The target is bacterial NADH-quinone oxidoreductase subunit E.

Target sequence: MPVLTEELREQIRAHFPKYPNKRAVTLPALHLVHDAQRCVSTEAIREIAELLELHPSEVHDTMTFYQFFKDEKNPLGRHRVWVCRSISCALRGGEELLGQICDKYHVHPGETTADGKFTLEFAECLGACEGAPCALVDEDCHMNLDVNSAAKVIDELK

Starting minibinder sequence: SRELRRRIQFLMRLIVENYGIELSDEQRAFYDSFVELDPEEVPHFSEEEKESILMFLHHLAMELGKQGERKAALAVLQEIYALRQFKN

Folding the sequences together gives this model.
Amino acid sequence: MPVLTEELREQIRAHFPKYPNKRAVTLPALHLVHDAQRCVSTEAIREIAELLELHPSEVHDTMTFYQFFKDEKNPLGRHRVWVCRSISCALRGGEELLGQICDKYHVHPGETTADGKFTLEFAECLGACEGAPCALVDEDCHMNLDVNSAAKVIDELK
Amino acid sequence: SRELRRRIQFLMRLIVENYGIELSDEQRAFYDSFVELDPEEVPHFSEEEKESILMFLHHLAMELGKQGERKAALAVLQEIYALRQFKN
């Protein structure tokens, strides 16, 4: 039985005229499925590959290369919280902040809380992070965090 | 939204100027017009603009993936996620 709904299949197909070829639609397709299903299952990988006329290994390699997409064993929570681990953040206690959040919410890095509220992860930064320790919570960047200010942000998430 | 726009503009510049990314004429035109916009003058994203930005960012992520630049590609994916979650 297919795991991609016809709605998701049509959303993926809608990208075909906008991109130079079907291979270029791999990341958009992964994002669409991941957002809708909170993971990309093995079966979803096969179905995406069929739609894009690619070998399943190509889709799988793209899915796993970035360490961004979740598989069916560890689905994404309702929110994502990335704590920056750049050298600047490490020098300003970013790894300590992550550990404090892990302890407070009973979650390990890369995992989702038991109530499904959020997934906790490390983030990379391409430059100096002047606001360290910082975290990206969904679309919002929060700077100069400690465990108390981070908890205020996280506790307001639904 | 102005902060998100600034982050995306900064990231696009950094990657396009430093990673040897191939751009079509259409992609170059979009890039040139987008990175010079003042975020204070364009505080919101139209749905058309969001789609154009996402298409460009997906191109960057795929090209960085071909280069093996996982950290840079992940930064692009994080901003893709942020833009997809953003509501005006």

All structures and binding effects described here are computed, not measured.

Round 1. Binder Leu77, in helix 4, nestles among the target's Leu27, His31, Tyr66 and Phe68. What does Leu77→Asn do?

Prediction: The variant comes out far behind the starting design, which remains the baseline. No reliable bound arrangement emerges. A short amide probably offers too little contact surface for this largely aromatic pocket.

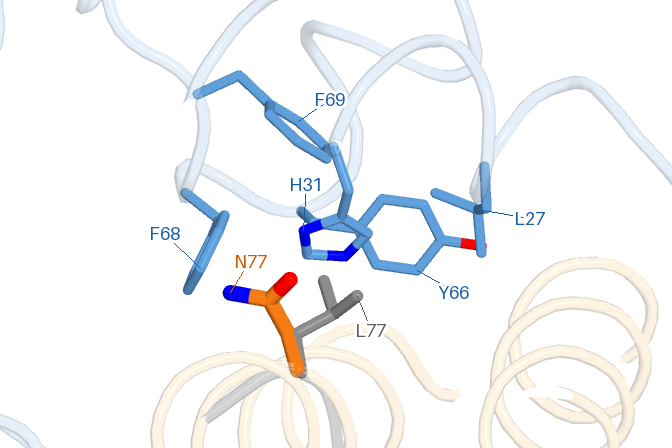
Leu77→Asn is overlaid on the baseline pose near target Leu27, His31, Tyr66, Phe68 and Phe69, with the old side chain gray, the new one orange and target residues blue. Each close-up shows one of several predicted models, with close polar atoms joined by dashes; the text follows the consensus of the predictions, so the two can differ.

Round 2. Ala82, also in binder helix 4, rests against target Glu139. How does Ala82→Val fare?

Prediction: It finishes about level, and alanine stays. Valine keeps the Glu139 contact, while binder Arg7 loses its hydrogen bond to that residue's backbone and binder Leu11 loses touch with target Leu126. The extra bulk seems to bring no net benefit.

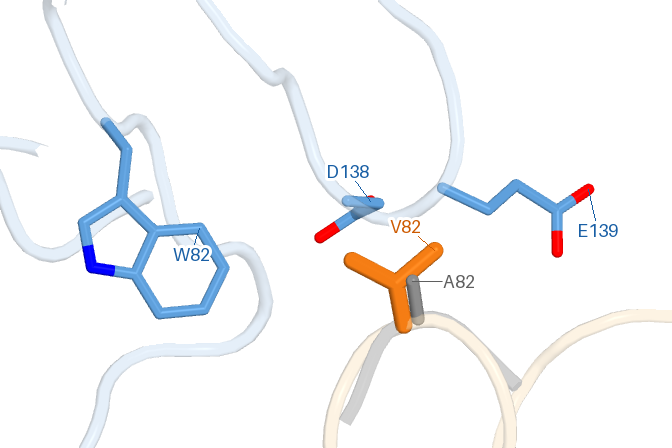
Ala82→Val is shown with target Trp82, Asp138 and Glu139.

Round 3. The methyl group of binder Ala75, in helix 4, meets target Leu126. What follows from Ala75→Tyr?

Prediction: The predicted effect is strongly negative, so alanine is retained. The binder's placement becomes uncertain. The helix likely sits too close to Leu126 to admit a large ring.

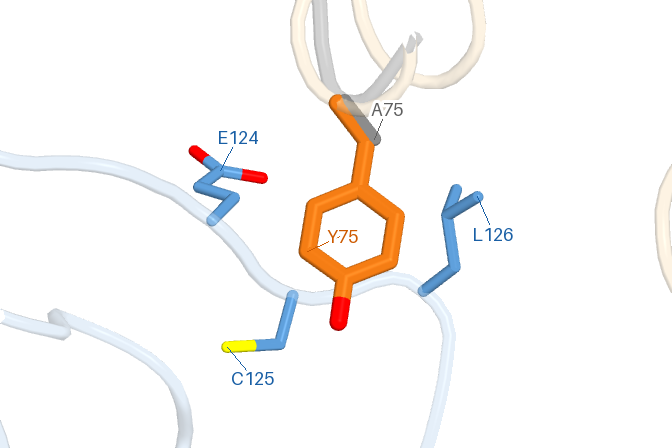
Ala75→Tyr appears beside target Glu124, Cys125 and Leu126.

Round 4. Phe86, in the binder's tail after helix 4, only grazes target Glu139. What is the effect of Phe86→Val?

Prediction: Little changes, and the baseline stands. Valine makes fuller contact with Glu139, but a nonpolar group beside an acidic residue at the interface's edge probably adds little.

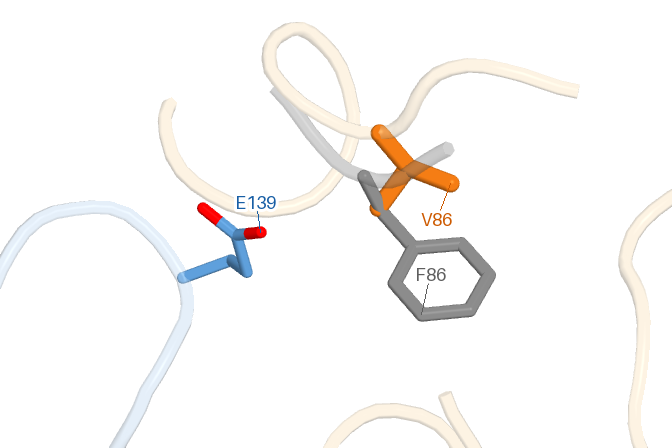
Phe86→Val is drawn with target Glu139.

Round 5. Binder Arg70, in helix 4, lies against target Phe65. How does Arg70→Lys compare?

Prediction: The two are roughly tied, and arginine remains. Lysine also lies against Phe65, suggesting that one long, flexible side chain serves as well as the other.

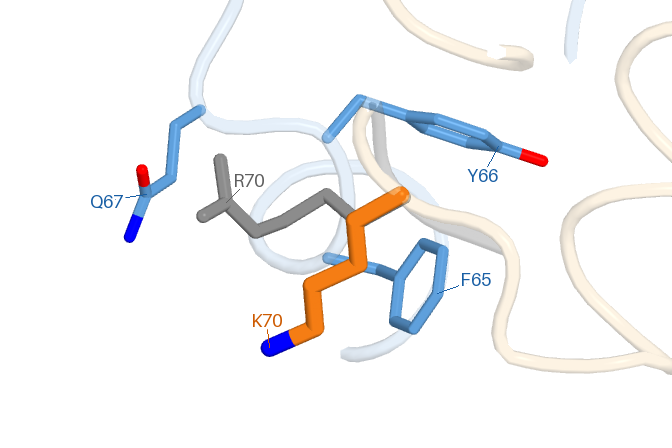
Arg70→Lys is shown near target Phe65, Tyr66 and Gln67.

Round 6. From helix 1, binder Leu11 reaches target Leu126. What happens with Leu11→Ala?

Prediction: This substitution comes out behind and is dropped. The complex has no dependable pose. Shortening the side chain may weaken the hydrophobic cover over Leu126, or loosen the binder's own helical bundle.

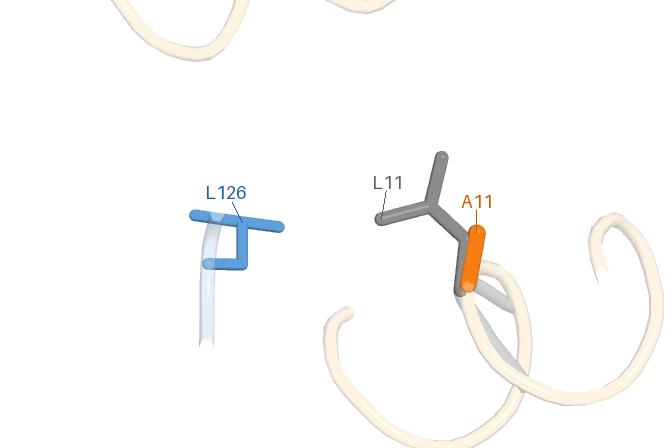
Leu11→Ala is superimposed on the baseline pose beside target Leu126.

Round 7. His58, in binder helix 3, contacts the target's Pro28 and His31. Where does His58→Tyr leave the design?

Prediction: It comes out ahead and becomes the baseline. Tyrosine keeps those contacts, adds target Leu27 and forms a hydrogen bond to His31, although binder Leu77 no longer touches His31. The longer aromatic side chain probably covers this helical patch more fully.

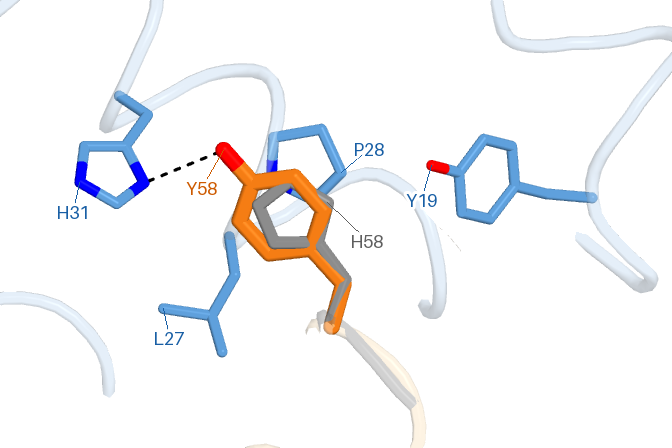
His58→Tyr is pictured with target Tyr19, Leu27, Pro28 and His31.

Round 8. Binder Gln85, at the end of helix 4, just brushes target Asp35 and Glu139. What does Gln85→Arg do?

Prediction: The predicted effect is positive, and Arg85 joins Tyr58 in the baseline. Arginine lies along target Asp138 and forms salt bridges with Asp138 and Glu139. Pairing with this acidic loop apparently outweighs any repulsion from the target's nearby Arg38.

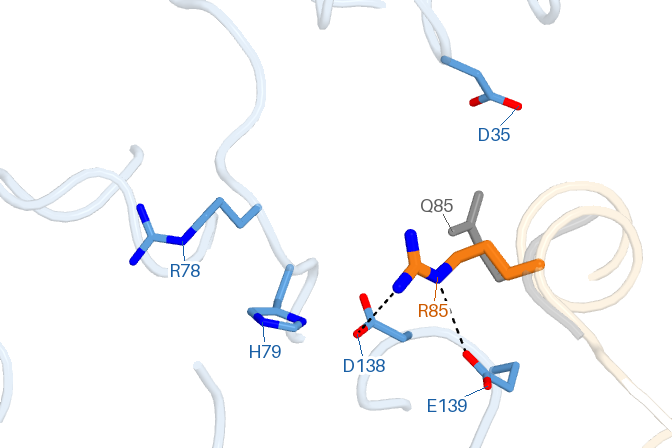
Gln85→Arg is shown with target Asp35, Arg78, His79, Asp138 and Glu139.

Round 9. In the current baseline, binder Arg70 runs along target Phe65, Tyr66 and Gln67 and donates a hydrogen bond to the Phe65 backbone. How does Arg70→Phe fare?

Prediction: It falls behind, so arginine stays. Phenylalanine touches only Phe65 and cannot make the hydrogen bond. Lysine did well enough with that contact alone, so the problem may be the rigid, nonpolar ring itself.

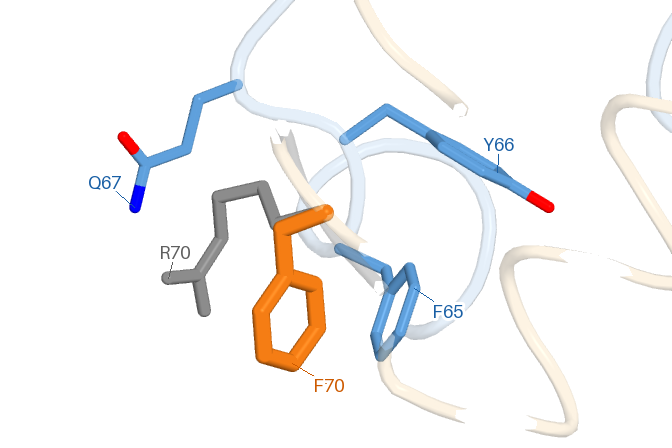
Arg70→Phe is drawn against target Phe65, Tyr66 and Gln67.

Round 10. Binder Ile80, in helix 4, leans on target His31. What comes of Ile80→Tyr?

Prediction: The variant trails by a wide margin and is discarded. No trustworthy binding geometry is found. Tyrosine is probably too large for the space next to His31.

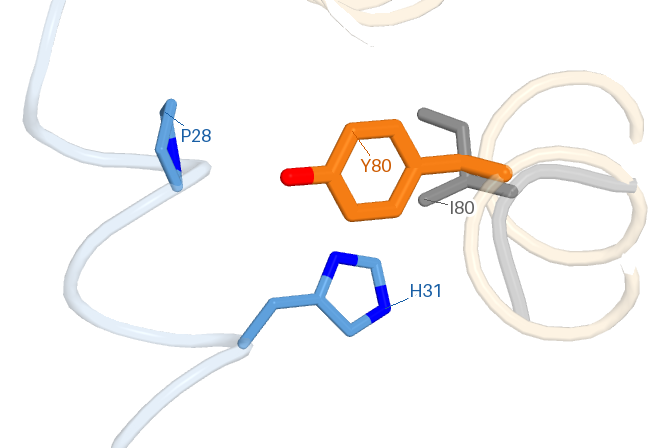
Ile80→Tyr is laid over the baseline pose near target Pro28 and His31.

Round 11. Tyr81, in binder helix 4, sits against the target's Phe68, Arg80 and Asp138. What does Tyr81→Met change?

Prediction: The predicted effect is large and negative, and tyrosine is kept. Methionine still meets Phe68 but trades the other partners for His31 and Glu139. Binder Arg7 loses its hold on target Glu139 and Cys141, and binder Gln78 leaves target Ala123, while binder Arg85 gains a salt bridge to target Asp35. These scattered shifts suggest that the tyrosine ring helps seat the whole binder.

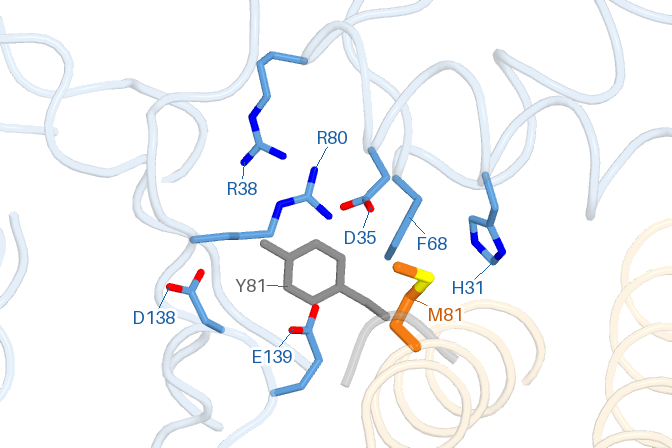
Tyr81→Met appears among target His31, Asp35, Arg38, Phe68, Arg80, Asp138 and Glu139.

Round 12. Binder Leu77 now touches target Tyr66 and Phe68. What is the effect of Leu77→His?

Prediction: The substitution comes out far ahead and enters the baseline alongside Tyr58 and Arg85. Histidine keeps both contacts, adds target Leu27, His31 and Phe69, and forms a hydrogen bond to His31. Binder Tyr58 gives up its own bond to His31, and binder Leu11 parts from target Leu126. Given asparagine's result, polarity alone is an unlikely explanation; more probably, a flat ring fills the pocket while placing a nitrogen beside His31.

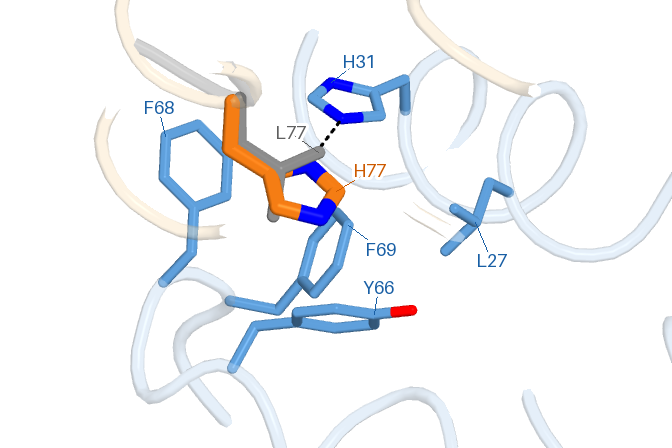
Leu77→His is shown with target Leu27, His31, Tyr66, Phe68 and Phe69.

Round 13. Binder Arg70 still contacts target Phe65, Tyr66 and Gln67, with its hydrogen bond to the Phe65 backbone. What happens with Arg70→Gly?

Prediction: The outcome is essentially unchanged, and the baseline keeps arginine. Glycine makes only a glancing contact with Phe65, so the arginine's interactions appear dispensable here. Lost contacts alone therefore do not explain the earlier phenylalanine result.

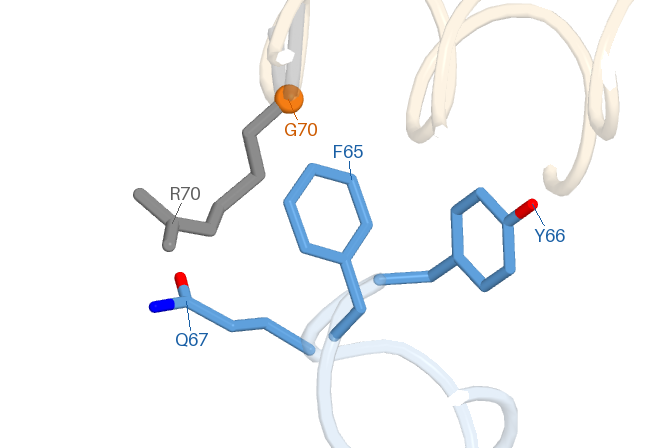
Arg70→Gly is pictured near target Phe65, Tyr66 and Gln67.

Round 14. Binder Ile80 continues to rest on target His31. How does Ile80→Val compare?

Prediction: Neither has a clear edge, so isoleucine stays. Valine preserves the His31 contact. Together with the tyrosine result, this suggests a site suited to compact, branched side chains.

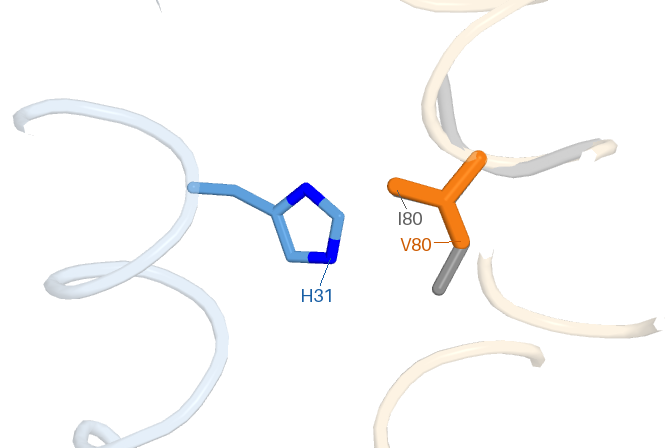
Ile80→Val is drawn beside target His31.

Round 15. Binder Tyr58 covers target Leu27, Pro28 and His31. With His77 in place, what does the reversal Tyr58→His do?

Prediction: It comes out behind, and tyrosine is retained. Histidine touches Pro28 and forms a hydrogen bond to target Tyr19, but loses Leu27 and His31. Since Tyr58 had already given up its hydrogen bond to His31, its advantage probably comes from the surface it covers.

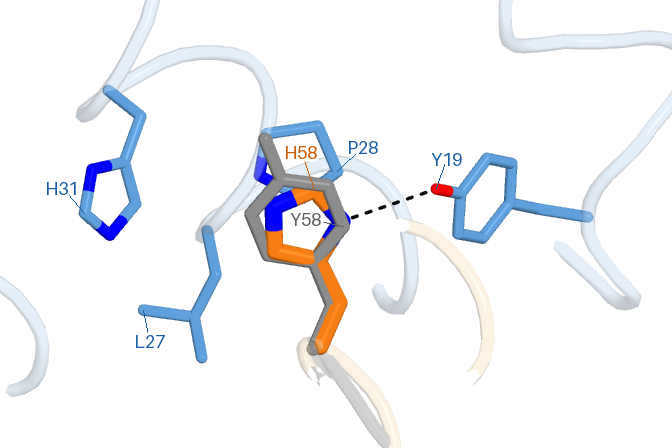
Tyr58→His is shown with target Tyr19, Leu27, Pro28 and His31.

The best design overall carries His58→Tyr, Leu77→His and Gln85→Arg. It comes out far ahead of the starting design in the prediction, with a confidently modelled interface.

Final sequence: SRELRRRIQFLMRLIVENYGIELSDEQRAFYDSFVELDPEEVPHFSEEEKESILMFLYHLAMELGKQGERKAALAVHQEIYALRRFKN

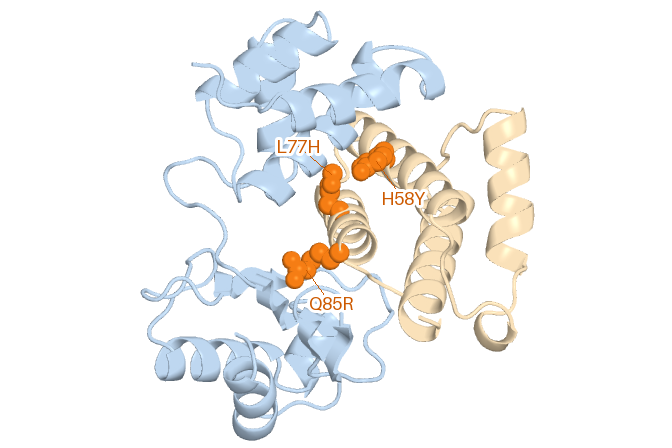
The whole final complex shows the target in pale blue and the binder in pale orange, with side chains that differ from the start as orange spheres.

Against this target, the predictions favor an interface carried by binder helix 4, with support from helices 3 and 1. Three binder positions do best with rings: histidine at 77, filling the pocket of target Leu27, His31, Tyr66, Phe68 and Phe69 and hydrogen bonding to His31; tyrosine at 58, covering target Leu27, Pro28 and His31; and tyrosine at 81, against target Phe68, Arg80 and Asp138. Arginine is favored at binder position 85, opposite the acidic Asp138 and Glu139. The model also shows salt bridges from binder Arg84 to target Asp35 and binder Glu51 to target Lys18, though neither binder residue was varied.

Elsewhere on the binder, the predictions favor a small residue at 75, a compact branched one at 80 and leucine at 11. Valine at 82 or 86, and lysine or glycine at 70, make little predicted difference. They argue against bulky rings at 70, 75 and 80, and against alanine at 11, histidine at 58, asparagine at 77 and methionine at 81.